Scientist: The target is the RNA-binding protein KhpA from Chlamydia trachomatis serovar D, possibly one domain of it: MKEFLAYIVKNLVDKPEEVHLKEVQGTNTIIYELTVAKGDIGKIIGKEGRTIKAIRTLLVSVASRDNVKVSLEIMEER

The starting nanobody is: QVQLVESGGGLVQAGGSLRLSCAASGLTSSTKSMAWFRRAPGKEREFVAAILWRSDYAYYADSVKGRFTISRDHAKNTVSLQMNSLRPEDTAVYYCAASYSYVDPDDDPNSPDVYWGQGTRVTVSA

The predicted pose of the binder on its target:
Amino acid sequence: MKEFLAYIVKNLVDKPEEVHLKEVQGTNTIIYELTVAKGDIGKIIGKEGRTIKAIRTLLVSVASRDNVKVSLEIMEER
Amino acid sequence: QVQLVESGGGLVQAGGSLRLSCAASGLTSSTKSMAWFRRAPGKEREFVAAILWRSDYAYYADSVKGRFTISRDHAKNTVSLQMNSLRPEDTAVYYCAASYSYVDPDDDPNSPDVYWGQGTRVTVSA
């Protein structure tokens, strides 16, 4: 699942070499902490937020087959 | 407890401008974004604009892009919506929202992780 998400994100952004993905294990939840170049945040969000919604929907669908909750968090800096 | 209070609504002529404000209290470090939605009479609530809380990255519905600007005042925990070139079809009750997630156009009062204000009315006369 981590490799799947990384592949999608790297193909959406202008600077794939700045993509970092960290998997954080919780009790019954996996949190994916995504870092991208600041200029690429818009590529992840997408028009009206529809891209990030699509990515999150796919992750939830894959994780539900194993009864695991998943969340995706973009690691923003000011 | 999260409380959102909208202000700045009113009556304005087509082509005019109006600035809405949303005062937020009780926000936590888990807040990811804030947004404006609107509901015209007889219609479903629709997405207007959102802003990411930390980076200030803003995104908009196509119908308002180029006319509306969402912004926030980091010192006052307020979010604003500057509405220019207003049209009669912009007439609606405008709702402020705060989310522990990334706001999308399908969010509604039943969405978990989203908190809503009571709304402020905007009327745009021809």
């Amino acid at each position: 699942m981590k490799e799947f998400l990384a592949y999608i994100v790297k193909n959406l952004v202008d600077k794939p070499e700045e993509v970092h993905l960290k998997e954080v294990q919780g009790t019954n939840t996996i949190i994916y902490e995504l870092t991208v170049a600041k200029g690429d945040i818009g590529k992840i969000i997408g028009k009206e937020g529809r891209t990030i919604k699509a990515i999150r929907t796919l992750l939830v669908s894959v994780a539900s087959r194993d009864n695991v909750k998943v969340s995706l968090e973009i690691m923003e800096e000011r | 407890q999260v409380q959102l209070v909208e202000s700045g609504g009113g009556l304005v002529q087509a082509g005019g401008s109006l600035r809405l404000s949303c005062a937020a209290s009780g926000l936590t470090s888990s807040t990811k974004s804030m947004a404006w939605f609107r509901r015209a009479p007889g219609k479903e609530r629709e997405f207007v604009a959102a802003i990411l809380w930390r980076s200030d990255y803003a995104y908009y519905a196509d119908s308002v892009k180029g006319r509306f600007t969402i912004s926030r005042d980091h010192a006052k925990n307020t979010v604003s919506l500057q509405m220019n070139s207003l049209r009669p079809e912009d007439t609606a009750v405008y709702y402020c929202a705060a989310s522990y997630s990334y706001v999308d156009p399908d969010d509604d009062p039943n969405s978990p992780d989203v908190y809503w204000g009571q709304g402020t009315r905007v009327t745009v006369s021809a």

Where do they meet?

Colleague: The target offers a hydrophobic patch of helical I41, I45 and I52 and strand residue I74. Around it lie basic K47, R50, K53 and R56 and acidic E48, E73 and E76. The binder mainly uses CDR2 and CDR3, and its numbering is sequential rather than an antibody scheme. All structures and binding outcomes here are predictions, with no experiment behind them.

Scientist: Binder R54 in CDR2 rests against target E76, and P105 in CDR3 against target R50. What does R54->E with P105->T do to binding?

Colleague: It is predicted to impair binding, so the starting design remains the current lead. The mutant has no reliable placement on the target. Glutamate may be repelled by E76, but the substitutions cannot be judged separately.

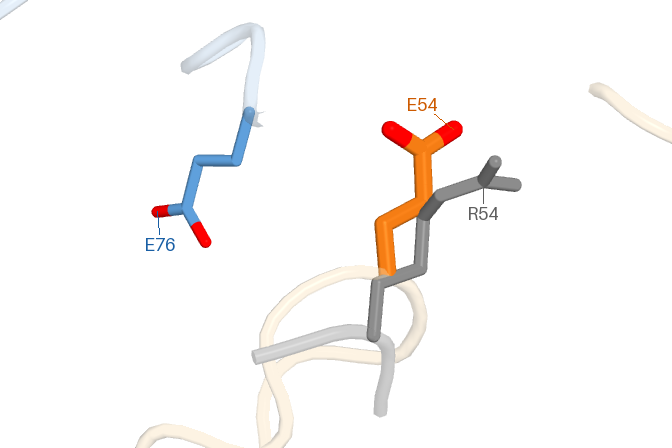
R54->E with target E76, showing the old side chain in gray, the new one in orange and the target in blue. Only one of the repeated predictions is pictured each time, with dashes for its possible hydrogen bonds; some don't hold up in repeat predictions, and the text doesn't count them.

Scientist: Next are Y100->R and P105->F in CDR3. The tyrosine has no steady target contact, and the proline touches target R50. Is binding up, down or flat?

Colleague: Down, by prediction. No dependable binding geometry emerges, so contacts cannot tell us whether the added charge or the bulky ring is responsible.

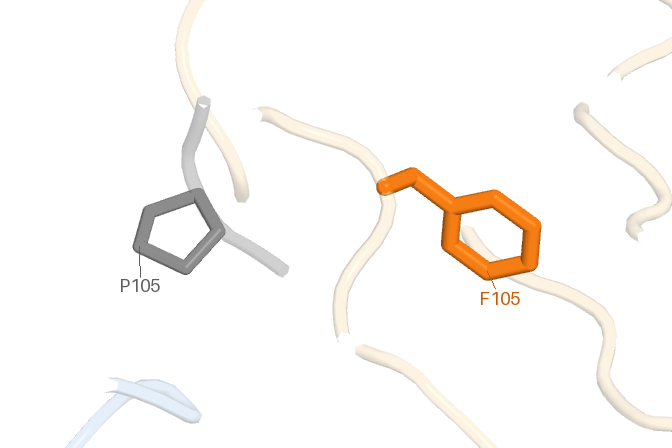
P105->F, with the old binder laid onto the new pose and no target residue close enough to draw.

Scientist: Binder K32 in CDR1 forms a salt bridge with target E73, and P105 still meets target R50. Will the K32->R, P105->S mutant bind worse?

Colleague: No, it is predicted to bind better, and becomes the current lead. R32 keeps the salt bridge. S105 lies against target E48, hydrogen-bonds with it backbone to backbone, and also hydrogen-bonds to R50. Serine offers a backbone NH and a hydroxyl that proline lacks, which plausibly helps, though arginine may share the credit.

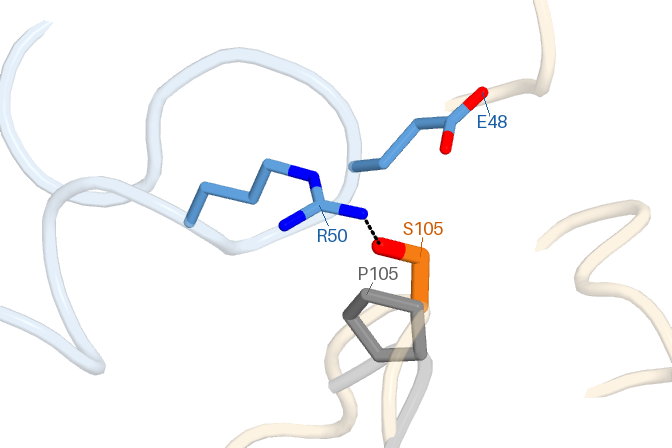
P105->S with target E48 and R50.

Scientist: Binder D104 in CDR3 now touches target G49 and forms a salt bridge with K53. What's the binding outcome of D104->Q?

Colleague: A large predicted reduction, with no trustworthy pose. Glutamine is neutral and longer, so this lone substitution suggests that a short, negative side chain facing K53 anchors the loop.

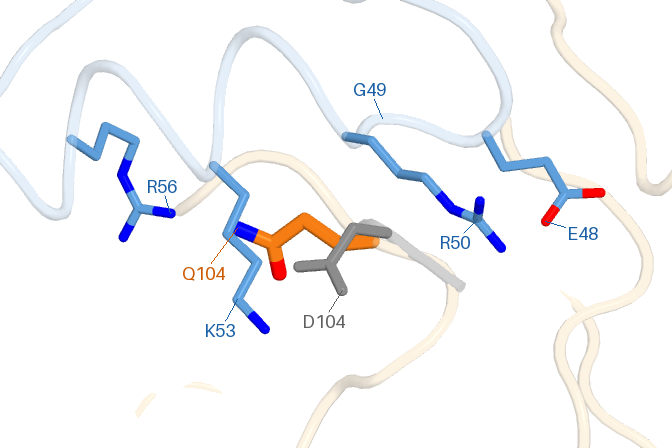
D104->Q with target E48, G49, R50, K53 and R56.

Scientist: In CDR2, R54 and S55 both touch and hydrogen-bond to target E76. What is the net effect of R54->E with S55->L?

Colleague: A net loss in predicted binding. E54 only grazes E76, while L55 lies against target I74, M75 and E76 without hydrogen bonding. Binder R32 also loses its salt bridge. The extra packing, and new CDR3 contacts with target R56 and L72, apparently fail to repay those polar losses.

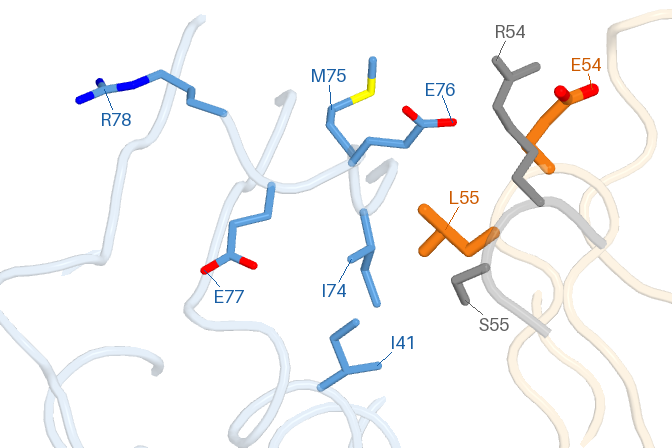
S55->L and R54->E with target residues including I74, M75 and E76.

Scientist: Binder Y102 in CDR3 sits against target I52 and I74 and hydrogen-bonds to the I74 backbone. Explain what Y102->N does.

Colleague: It weakens predicted binding and leaves the pose uncertain. Asparagine can form hydrogen bonds, but is probably too short and polar to cover the isoleucines while reaching that backbone.

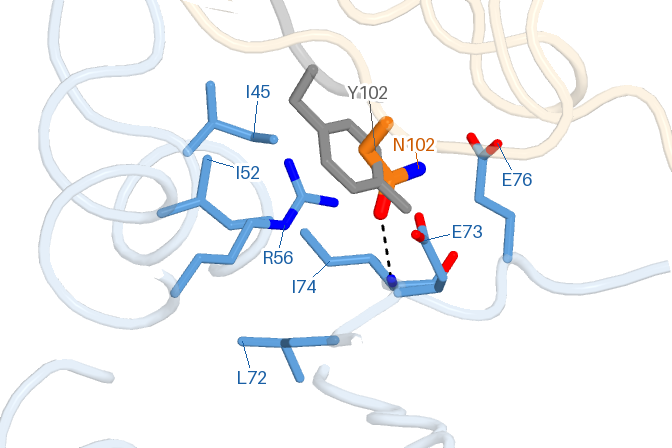
Y102->N with target residues including I52, R56 and I74.

Scientist: Binder Y57 in CDR2 covers target I41, G42 and I45. Combine Y57->S with Y102->L, at the position facing I52 and I74. Up, down or flat?

Colleague: Far down in the prediction, with no convincing docking arrangement. Serine offers little nonpolar surface, and leucine lacks tyrosine's hydroxyl. Removing both rings probably leaves the hydrophobic patch poorly covered, though each one's share is unknown.

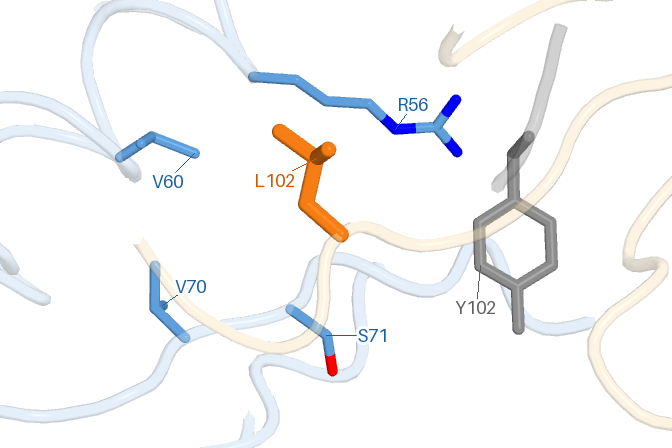
Y102->L, with the old binder laid onto the new pose and target R56, V60, V70 and S71 drawn.

Scientist: In CDR3, V103 just brushes target E48 and G49, while S105 hydrogen-bonds to E48 and R50. Will V103->I with S105->F bind worse?

Colleague: Yes, worse, as modelled. I103 finds no steady partner. F105 leans on target R50 and K53 but lacks serine's hydrogen bonds, and binder framework H74 loses target R78. Packing at 105 seems a poor trade for those bonds, although I103 may contribute.

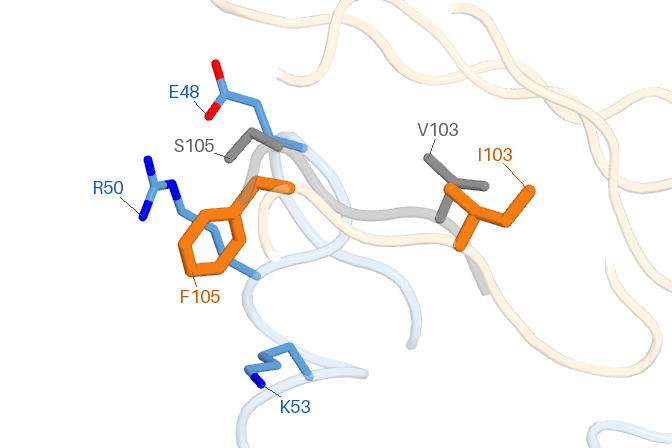
S105->F and V103->I with target E48, R50 and K53.

Scientist: Beside S105 and its bonds to E48 and R50, binder D106 forms salt bridges with target R50 and K53. What comes of S105->L with D106->G?

Colleague: A large reduction in computed binding, without a credible pose. Losing both the hydroxyl and the negative charge probably leaves this basic stretch short of partners, and glycine may loosen the loop.

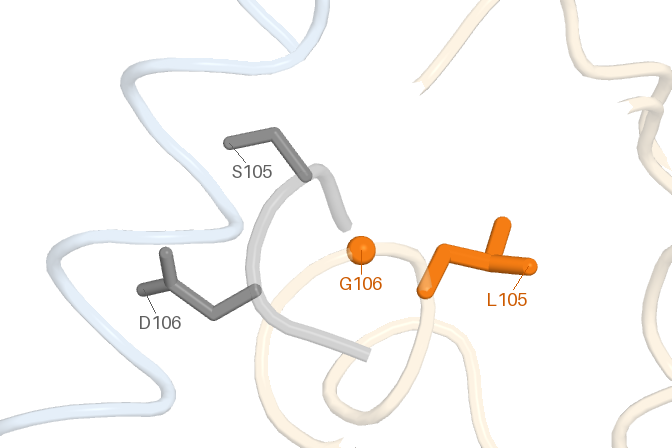
S105->L and D106->G, with the old binder laid onto the new pose and no target residue near enough to draw.

Scientist: Neither T31 in CDR1 nor D56 in CDR2 touches the target consistently. What is the net effect of T31->L with D56->G?

Colleague: A slight net gain in predicted binding, and both join the current lead. Neither new residue makes steady contact. Elsewhere, binder S101 regains a starting hydrogen bond to target R56, while binder H74 loses target R78. The effect may be indirect, as the contacts don't clearly explain it.

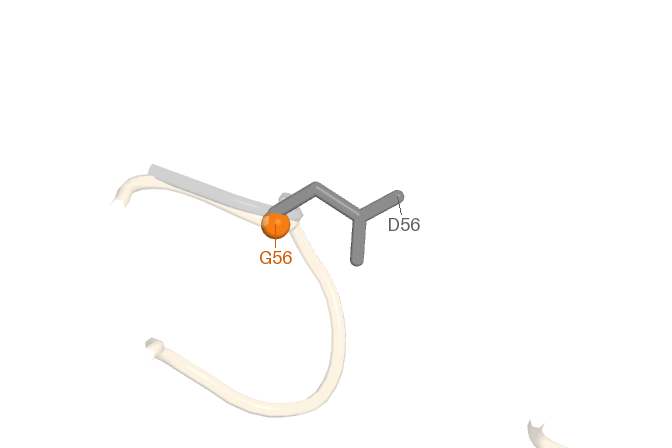
D56->G, with no target residue close enough to draw.

Scientist: Binder D107 in CDR3 also lacks a steady target partner. What does D107->Q do to binding?

Colleague: It is predicted to enhance binding and is carried forward. Q107 has no lasting contact either. Binder Y59 picks up target G49, and framework D62 gains a backbone hydrogen bond to target E48, though their like charges come close. Binder D106 loses its salt bridge to target K53. Removing a charge from this acidic loop may let the binder settle differently, but that is speculative.

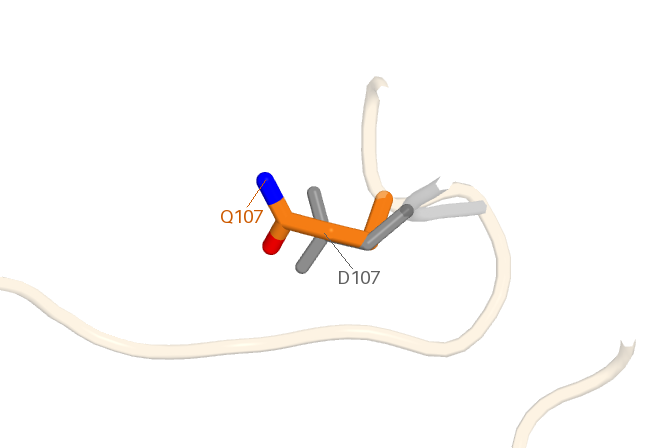
D107->Q, with no target residue near enough to show.

Scientist: Binder R32 pairs with target E73, and Y57 covers target I41, G42 and I45. With R32->Y and Y57->F, is binding up, down or flat?

Colleague: Sharply down, by prediction. F57 keeps the same packing partners. Y32 gives up the salt bridge, instead touching target R56 and hydrogen-bonding to S71 and the L72 backbone. Binder L52 shifts from target I45 and E76 to I74. The lost charge pair is the likelier cause, but the missing hydroxyl at 57 cannot be excluded.

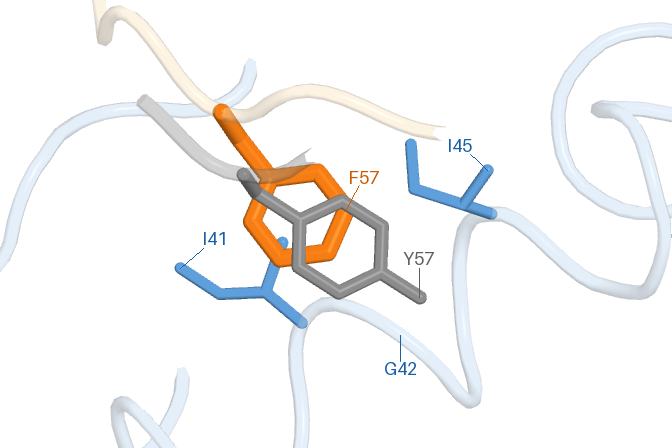
Y57->F with target I41, G42 and I45.

Scientist: In CDR3, S105 bonds to target E48 and R50, while D113 scarcely reaches target R56. Will S105->L with D113->Y bind worse?

Colleague: Yes, far worse in the prediction, and its placement is unresolved. Both mutants with leucine at 105 fare badly, which suggests that it fits this polar spot poorly, though neither isolates it.

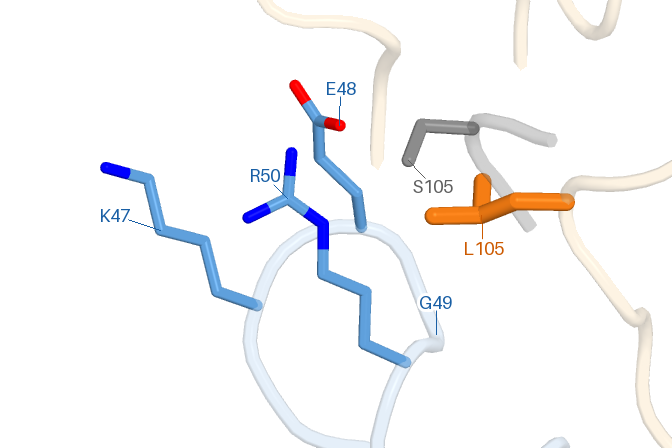
S105->L with target K47, E48, G49 and R50.

Scientist: In CDR2, Y57 lies over target I41, G42 and I45, and Y59 over I45, E48 and G49. What's the outcome of Y57->D with Y59->I?

Colleague: A large reduction in expected binding, with no well-defined pose. Aspartate would put a charge against a hydrophobic surface, and isoleucine probably cannot match the reach of the ring at 59.

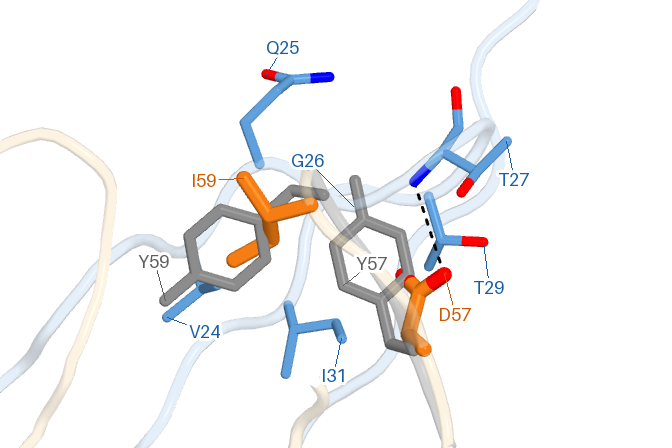
Y57->D and Y59->I, with the old binder laid onto the new pose and target V24, Q25, G26, T27, T29 and I31 drawn.

Scientist: Which design comes out best overall?

Colleague: The one carrying T31->L, K32->R, D56->G, P105->S and D107->Q. It is predicted to bind far better than the start, with moderate confidence in the modelled interface. Its sequence is: QVQLVESGGGLVQAGGSLRLSCAASGLTSSLRSMAWFRRAPGKEREFVAAILWRSGYAYYADSVKGRFTISRDHAKNTVSLQMNSLRPEDTAVYYCAASYSYVDSDQDPNSPDVYWGQGTRVTVSA

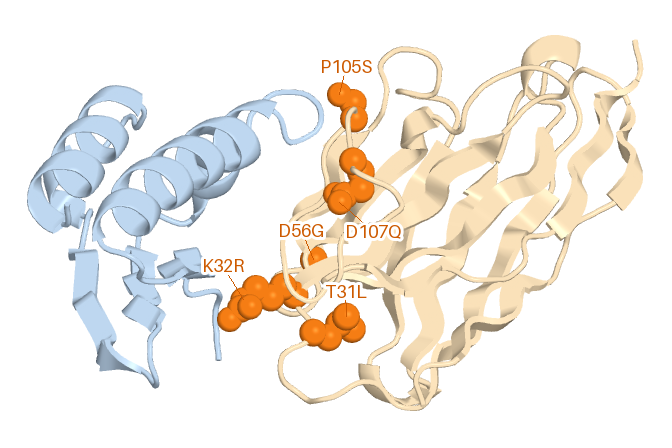
The final complex, with the target pale blue, the binder pale orange and side chains that differ from the start as orange spheres.

Scientist: So what does this target want from a binder?

Colleague: The predictions favor aromatic cover for its isoleucines, bordered by matched charges and hydrogen bonds. The clearest cases, from single substitutions, are binder Y102 against target I52 and I74, and binder D104 against target K53. Away from direct contact, they prefer glutamine to aspartate at binder position 107.

Paired substitutions point, less firmly, to tyrosines at binder 57 and 59 around target I45, a positive residue at 32 facing E73, and serines at 55 and 105 bonding to target E76 and to E48 and R50, respectively. The predictions disfavor removing those rings, neutralizing binder 32 or 104, placing an acid at 54, and swapping those serines for bulky hydrophobic side chains.